Mutating a nanobody against a Fusarium GP-PDE domain-containing protein

The surface that the nanobody covered on this Fusarium GP-PDE domain-containing protein consisted of a short helix and the loops around it, where charged side chains lay among hydrophobic ones. All structures and binding outcomes described here came from computation, and none from measurement. Residues are numbered sequentially along each chain, without an antibody numbering scheme.

Target sequence: MNYSEYIADPYRQCAIVAHRGLWKEAPENNLLSIRRAIKAGYNIIEIDVRRTADREFVLLHDITLDRMTGVDRKPEELTLRELISLPLRNRDGGPNNLFTEEKLPSLRGVFELTRNKIYIHLDIKHRHVIPEVLAYAQKMSIEKQVDFWADLKTVDDLAWINANITIHDVPFIARTHLENEDWREQTKLALELKPLICEASFQSISQVNSIKQHFHDARITLWVNTG

Starting nanobody: QVQLQESGGGLVQAGGSLRLSCAASGRTFGLNPMGWYRQAPGKERELVATIAFFGLTIYADSVRGRFTIARDNAKNTVYLQMNSLNPEDTAVYYCNANLPYYYSGESDNYWGQGTQVTVSS

Structure prediction before any mutation:
């Protein structure tokens, strides 16, 4: 069952997402935490992706490597070889978590580990990197198991998404900001695009309730992030 | 095949200094990260410091400012200068060479036999 079929299944149980993997006793965004999420029966893992200086991909949430490795550098400044040698602090990092023997993972290693085992929500930190990661996922034949997301705020965003993402017929998540003044225009764009999933950010649940029926009628799954 | 030989351990009084050395032999390790780990009795092995081929260093927070790691790539040797030692630094210190597999994110780790460091109060 590919990702789109899973999301569309009317008998699907509520999906459980492992944010940065299952990192209770492992580093976040790491092969061990991902392996544990698979074994624990999670449906989806969320991982954070950044590009290296030599146009490879690694997992990292923050702008710099500091929280997870103690190195005050950006991953975009280092090569893949330099990055995958870095030991990671346990859990969510910081100076109060000891270093582990786990290393910062490449996206390639993650794709090999997860193939045919779990769905992947790819949080690609810079939008311009998405086409490169998409091409990479296609080369590895995993593009039907992963999703791609982008903010959908303007007509220019819609045009960009269509030209770079939806043309490839891959699972796509549009993110809308219901807390913004222009939320009605963002909603209109999402209804035009008809993504598989719309992830909504909001200040109150009433904002979500105001769009639920429109999205249901358009067969758009509404995704809410509790935290 | 890779072999790691540590030297420089011993007994020292609190506040003292020691310098550990680790020489790596083998054909494939000139470009790989090297480092030091330690294991005190009843505790898990923990990172002390690592140094990449290009010089990037990582220190455990417990030793930052007191310990300095350096490498001589021509000799495939890594050094750990340990200053302001305290009894909590007492452990077996292991040299490590890490050989990452680019593809999977896995790696092979090679370890020395260890050298005892004992800091008396």
């Amino acid at each position: 069952m590919n990702y789109s079929e899973y999301i569309a299944d009317p008998y699907r149980q509520c999906a459980i997402v492992a944010h940065r993997g299952l990192w209770k006793e492992a580093p976040e965004n790491n092969l061990l935490s991902i392996r544990r999420a698979i074994k624990a029966g999670y449906n989806i893992i969320e991982i954070d992706v950044r590009r290296t200086a030599d146009r490879e991909f690694v997992l990292l949430h923050d702008i710099t490597l500091d929280r997870m490795t103690g190195v005050d550098r950006k991953p975009e400044e280092l090569t893949l070889r330099e990055l995958i040698s870095l030991p990671l602090r346990n859990r969510d990092g910081g100076p109060n978590n000891l270093f582990t023997e786990e290393k910062l993972p490449s996206l390639r290693g993650v794709f090999e580990l997860t193939r045919n085992k779990i769905y992947i929500h790819l949080d690609i930190k810079h939008r311009h990197v998405i086409p490169e990661v998409l091409a990479y996922a296609q080369k590895m034949s995993i593009e039907k198991q992963v999703d791609f997301w982008a903010d959908l705020k303007t007509v220019d965003d819609l045009a960009w998404i269509n030209a770079n993402i939806t043309i490839h017929d891959v699972p796509f998540i549009a993110r809308t900001h219901l807390e913004n003044e222009d939320w009605r225009e963002q909603t209109k764009l999402a209804l035009e695009l008809k993504p598989l999933i719309c992830e909504a950010s909001f200040q109150s649940i009433s904002q979500v309730n105001s769009i639920k029926q429109h999205f249901h009628d358009a067969r758009i799954t509404l995704w809410v992030n509790t935290g | 095949q890779v072999q790691l030989q540590e030297s420089g351990g011993g007994l020292v009084q609190a506040g003292g200094s020691l310098r550990l050395s680790c020489a790596a032999s083998g054909r494939t390790f000139g470009l790989n990260p090297m480092g030091w780990y330690r294991q005190a009795p009843g505790k898990e092995r923990e990172l002390v410091a690592t140094i990449a081929f290009f010089g990037l260093t990582i220190y455990a927070d417990s030793v930052r400012g007191r310990f300095t790691i350096a490498r001589d790539n021509a000799k495939n040797t890594v050094y750990l200068q340990m200053n302001s030692l305290n009894p909590e630094d007492t452990a077996v210190y292991y040299c490590n060479a890490n050989l990452p597999y680019y593809y999977s994110g896995e790696s092979d780790n090679y370890w020395g036999q260890g050298t005892q460091v004992t800091v008396s109060s």

In the starting model, the nanobody's CDR2 residues L56 and I58 and framework residue L47 covered a hydrophobic patch formed by target V71, L86, P87 and F99. From CDR1, P33 rested on target S85 in the helix, while P100 and Y102 of CDR3 lay against target I84. Framework D61 formed a salt bridge with target R89.

The first variant, Y101G, removed a CDR3 tyrosine that had no consistent contact with the target. It was predicted to impair binding, and no reliable bound arrangement emerged. Lost contacts could not explain this, although glycine may have made the loop too flexible.

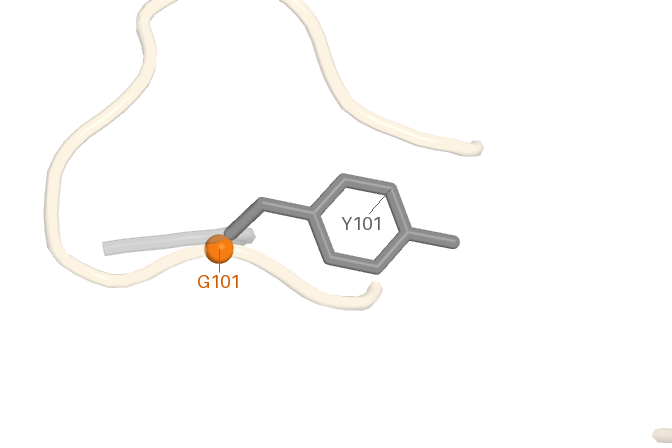
Y101G, with no target residue near enough to draw; close-ups show the old side chain in gray, the new one in orange and target residues in blue. In every panel, a dashed line is a polar contact in that particular model; some don't hold up in repeat predictions, and the text doesn't count them.

F54H replaced a CDR2 phenylalanine that only grazed target E82. Predicted binding was unchanged. Histidine made the same marginal contact, suggesting that a more polar ring cost little here. The starting design was retained.

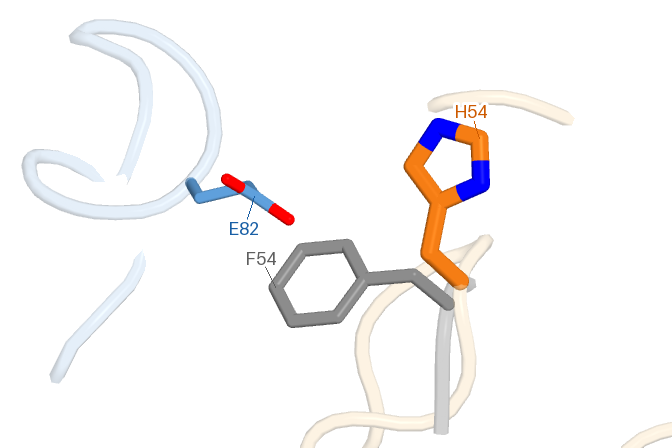
F54H beside target E82.

In CDR1, N32D altered an asparagine that lightly brushed target R81. The mutation was predicted to improve binding greatly, and this variant became the best design so far. The aspartate formed a salt bridge with R81; nanobody P33 also gained contact with target K103, while P100 left target I84. Because aspartate is nearly the same shape as asparagine, the gain probably came from placing a negative charge beside the arginine.

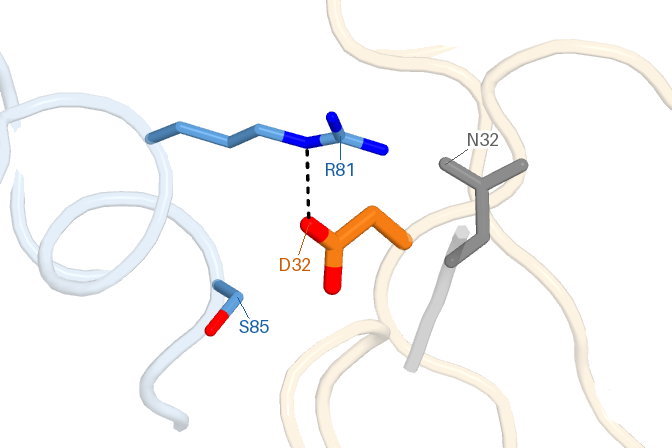
N32D with target R81 and S85.

On this new background, I58N changed the CDR2 isoleucine that now lay against target T69, L86, P87 and F99. It was predicted to be strongly deleterious, and the complex could no longer be modelled with confidence. A polar amide was probably a poor partner for this largely hydrophobic patch, where it would shed water with few hydrogen bonds in return.

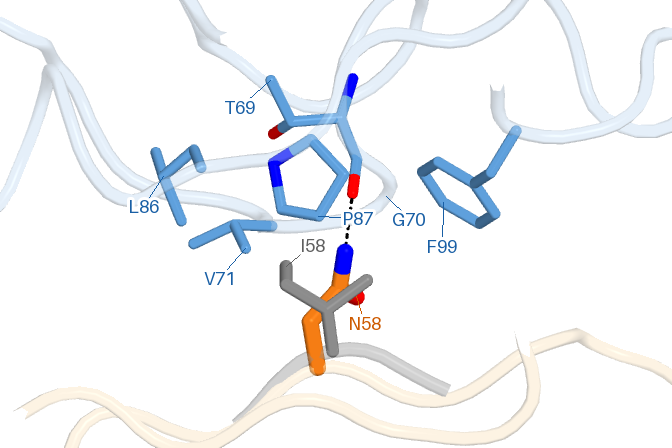
I58N among target T69, V71, L86, P87 and F99.

P33S exchanged the CDR1 proline that contacted target S85 and K103. Predicted binding was reduced. Serine scarcely reached S85, and although some new contacts appeared elsewhere, nanobody L56 lost target V71 and Y102 lost target R81 and I84. Serine may have given up the proline's packing and rigidity without supplying a strong interaction of its own.

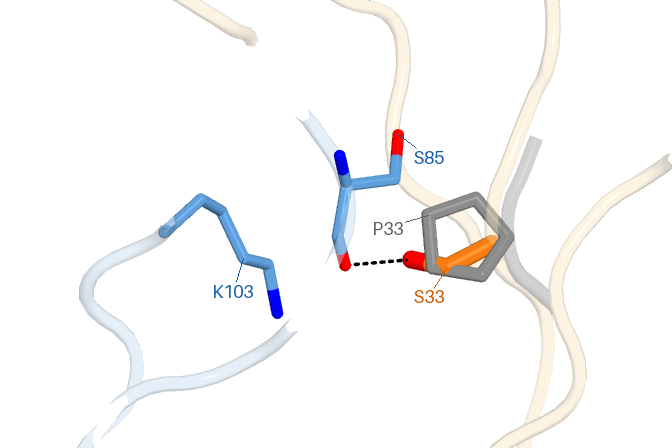
P33S with target S85 and K103.

L56Y enlarged the CDR2 leucine that sat on target V71 and L86. This variant was inferior by the score. The tyrosine reached instead to target L78 and hydrogen-bonded to target R73, while nanobody I58 lost contact with target L86. The new hydrogen bond apparently did not repay the loss of close hydrophobic packing.

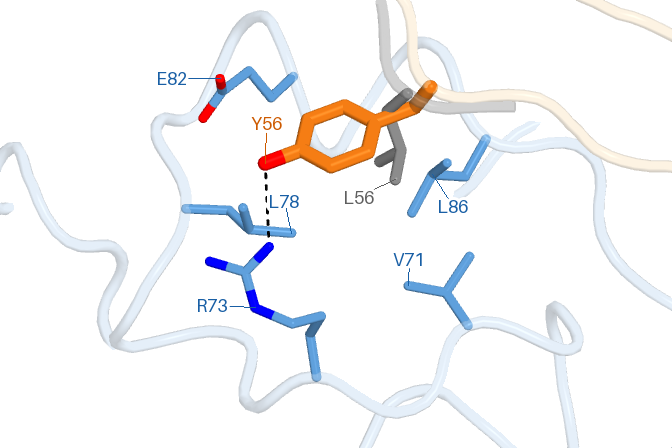
L56Y with target V71, R73, L78, E82 and L86.

P33L put leucine in place of the CDR1 proline resting on target S85 and K103. It was expected to hurt binding severely. Leucine kept both contacts and added target P87, so the contacts alone did not account for the result. A bulky nonpolar group may have been ill suited to the polar surroundings.

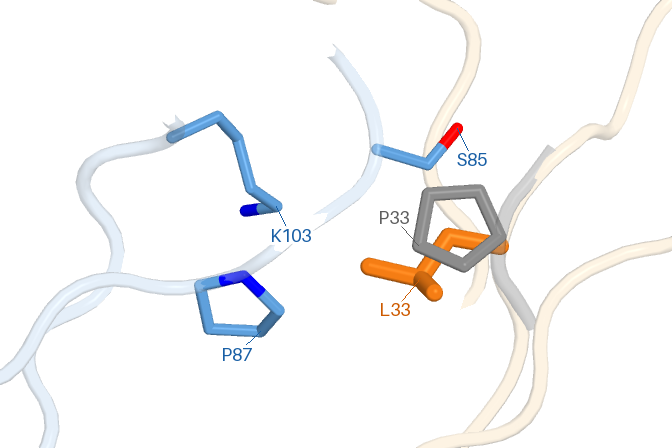
P33L with target S85, P87 and K103.

F53I replaced a CDR2 ring that leaned on target R81. The mutation was predicted to be neutral and was not carried forward. Isoleucine made no lasting contact with the target, which suggested that the ring contributed little in this design.

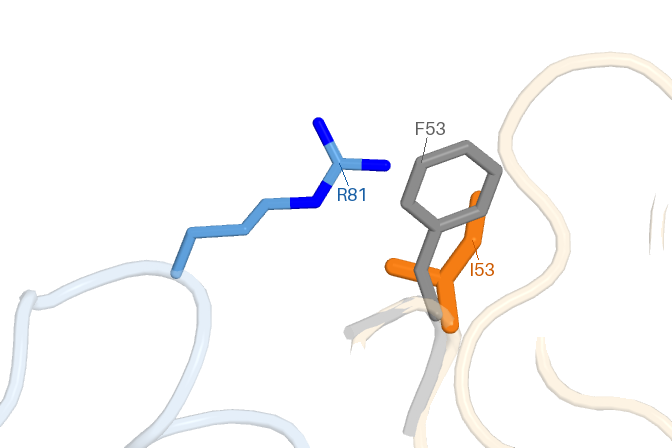
F53I near target R81.

In CDR3, Y102W enlarged a tyrosine lying against target R81 and I84. Predicted binding was essentially unchanged, and the tyrosine was kept. Tryptophan settled on target L80 instead, apparently trading one set of contacts for another of similar value.

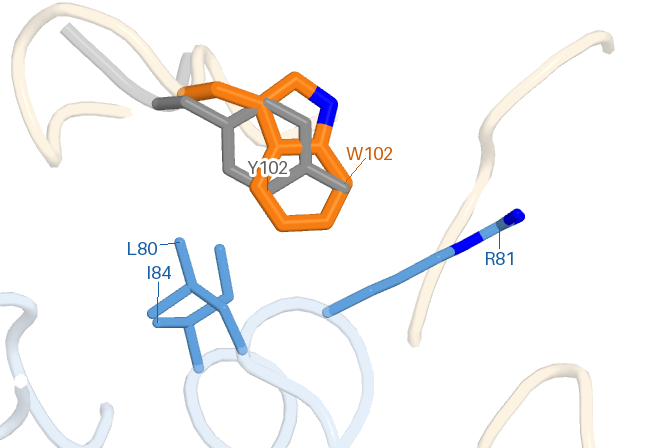
Y102W with target L80, R81 and I84.

D32V substituted valine for the CDR1 aspartate paired with target R81. It was predicted to impair binding greatly, and no dependable pose was found. Valine can neither pair with a charge nor hydrogen-bond through its side chain. Together with the asparagine result, this supported the importance of an acid near R81.

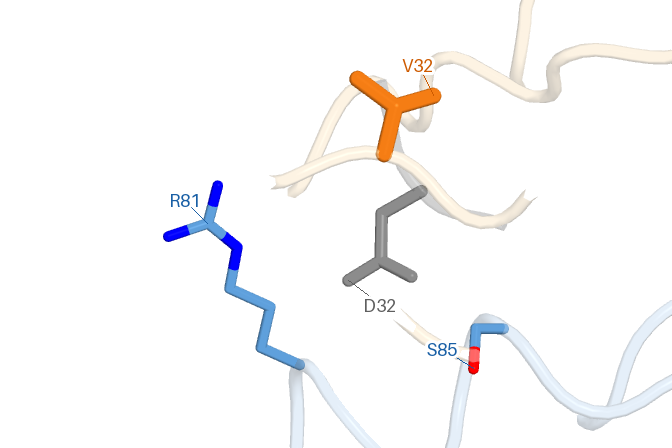
D32V with target R81 and S85.

P33D introduced a second CDR1 aspartate, replacing the proline on target S85 and K103. It was predicted to be highly beneficial, and N32D/P33D became the best design so far. D33 formed a salt bridge with target R81 and both touched and hydrogen-bonded to target S85. The backbone of nanobody L31 also gained a hydrogen bond to R81, and nanobody F53 and F54 packed against target E82. In exchange, D32 gave up its salt bridge, F54 left R81, and L56 left target L86.

The salt bridge had thus moved along the loop by one residue. Since serine and leucine had both scored below proline, simply removing the proline was unlikely to be the cause. More probably, a carboxylate here could satisfy R81 and S85 at once.

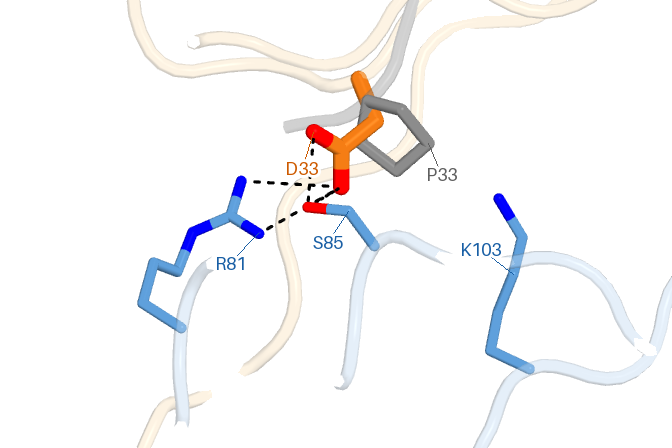
P33D with target R81, S85 and K103.

Y102F removed the hydroxyl from the CDR3 tyrosine, which now hydrogen-bonded to target D54 and touched target L80 and R81. The mutation was predicted to be neutral and was not adopted. Phenylalanine retained only the L80 contact, implying that the hydrogen bond added little, perhaps because water could serve as well.

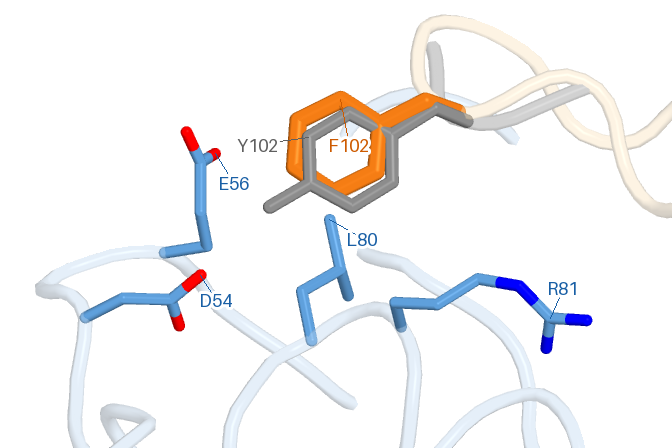
Y102F with target D54, L80 and R81.

F53L changed the CDR2 ring that now spanned target R81 and E82. Predicted binding was sharply reduced, with no confidently placed complex. Isoleucine had been tolerated here before P33D, so the ring may have become important only after the interface rearranged, although a difference between the two aliphatic side chains could not be excluded.

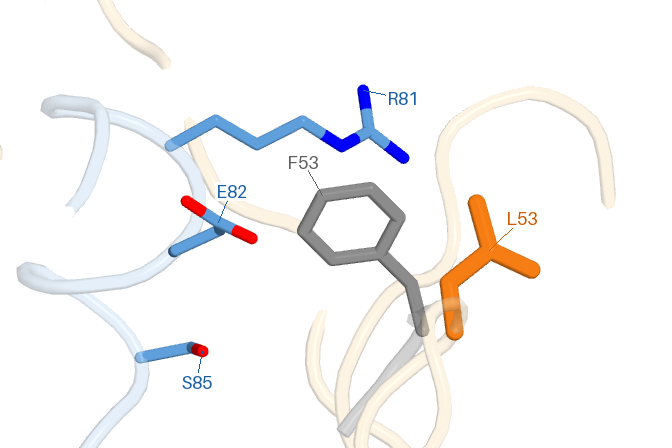
F53L with target R81, E82 and S85.

F53Q offered a polar amide in place of the same ring on target R81 and E82. It was far inferior by the score and likewise gave no reliable pose. With neither leucine nor glutamine able to substitute, this design seemed to need a broad, flat face against the two long charged side chains.

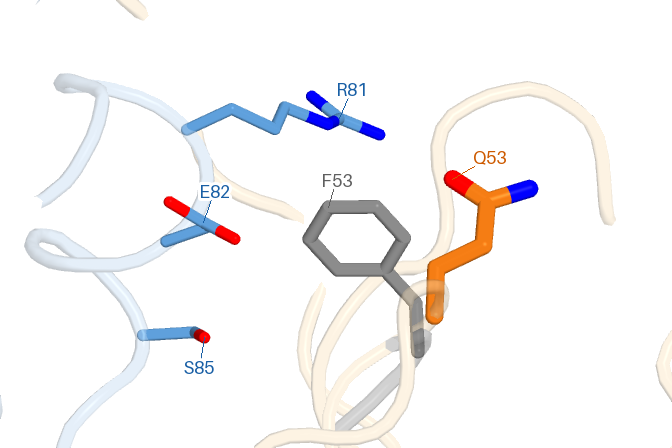
F53Q with target R81, E82 and S85.

Next door in CDR2, F54L replaced the phenylalanine packed against target E82. It was expected to hurt binding considerably. Leucine still touched E82, and contacts with target I84 and L86 appeared elsewhere, but nanobody F53 lost E82 and I58 lost target V71. A ring here may have helped position its neighbors, which would also fit the tolerance of histidine in the starting design.

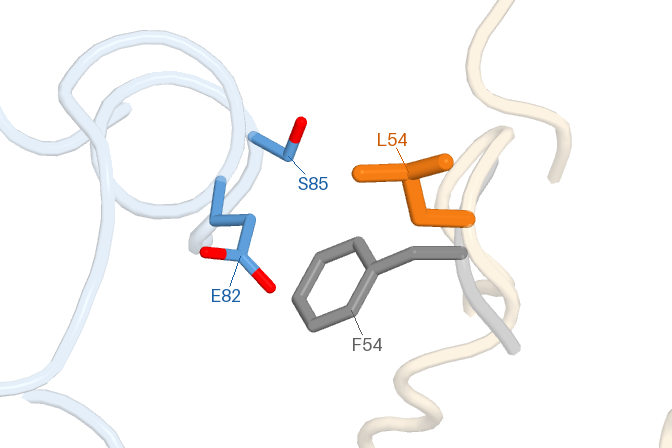
F54L with target E82 and S85.

Y103T shortened a CDR3 tyrosine that contacted target R108. Predicted binding stayed about the same, and the mutation was not kept. Threonine still touched R108, though nanobody Y102 lost target L80, so this contact did not appear to require a ring.

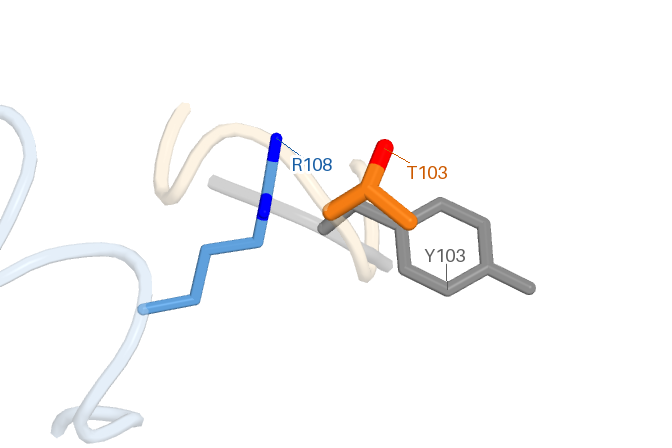
Y103T beside target R108.

The best design overall was therefore N32D/P33D. It had a confidently modelled interface and was predicted to bind far better than the starting nanobody.

Final nanobody: QVQLQESGGGLVQAGGSLRLSCAASGRTFGLDDMGWYRQAPGKERELVATIAFFGLTIYADSVRGRFTIARDNAKNTVYLQMNSLNPEDTAVYYCNANLPYYYSGESDNYWGQGTQVTVSS

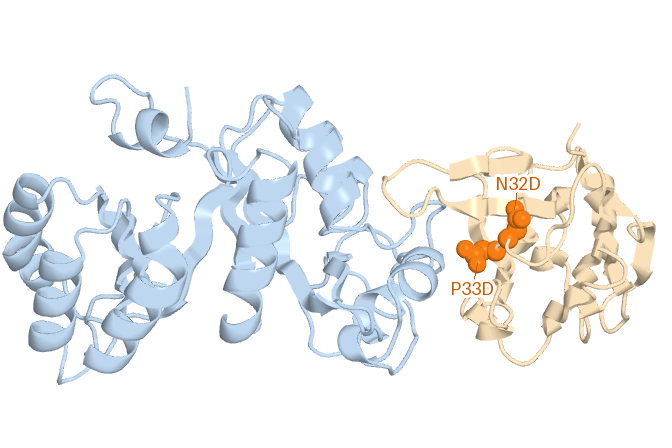
The final complex, with the target in pale blue, the nanobody in pale orange and the side chains that differ from the start as orange spheres.

Against this target, the predictions favored above all a CDR1 acid paired with target R81, best placed at nanobody position 33, where it also reached target S85. D32 remained beside it, though its value after losing the salt bridge was not tested. In CDR2, they favored aromatic rings at 53 and 54 against target R81 and E82, and aliphatic side chains at 56 and 58 on the patch around target V71, P87 and F99. Framework contacts, including salt bridges from D61 to target R89 and from R45 to target E101, were present but never varied.

CDR3 was more permissive, accepting other aromatic residues at 102 and threonine at 103, but not glycine at 101. The predictions also argued against valine at 32, serine or leucine at 33, tyrosine at 56 and a polar amide at 58, and against giving up either CDR2 ring once D33 was in place.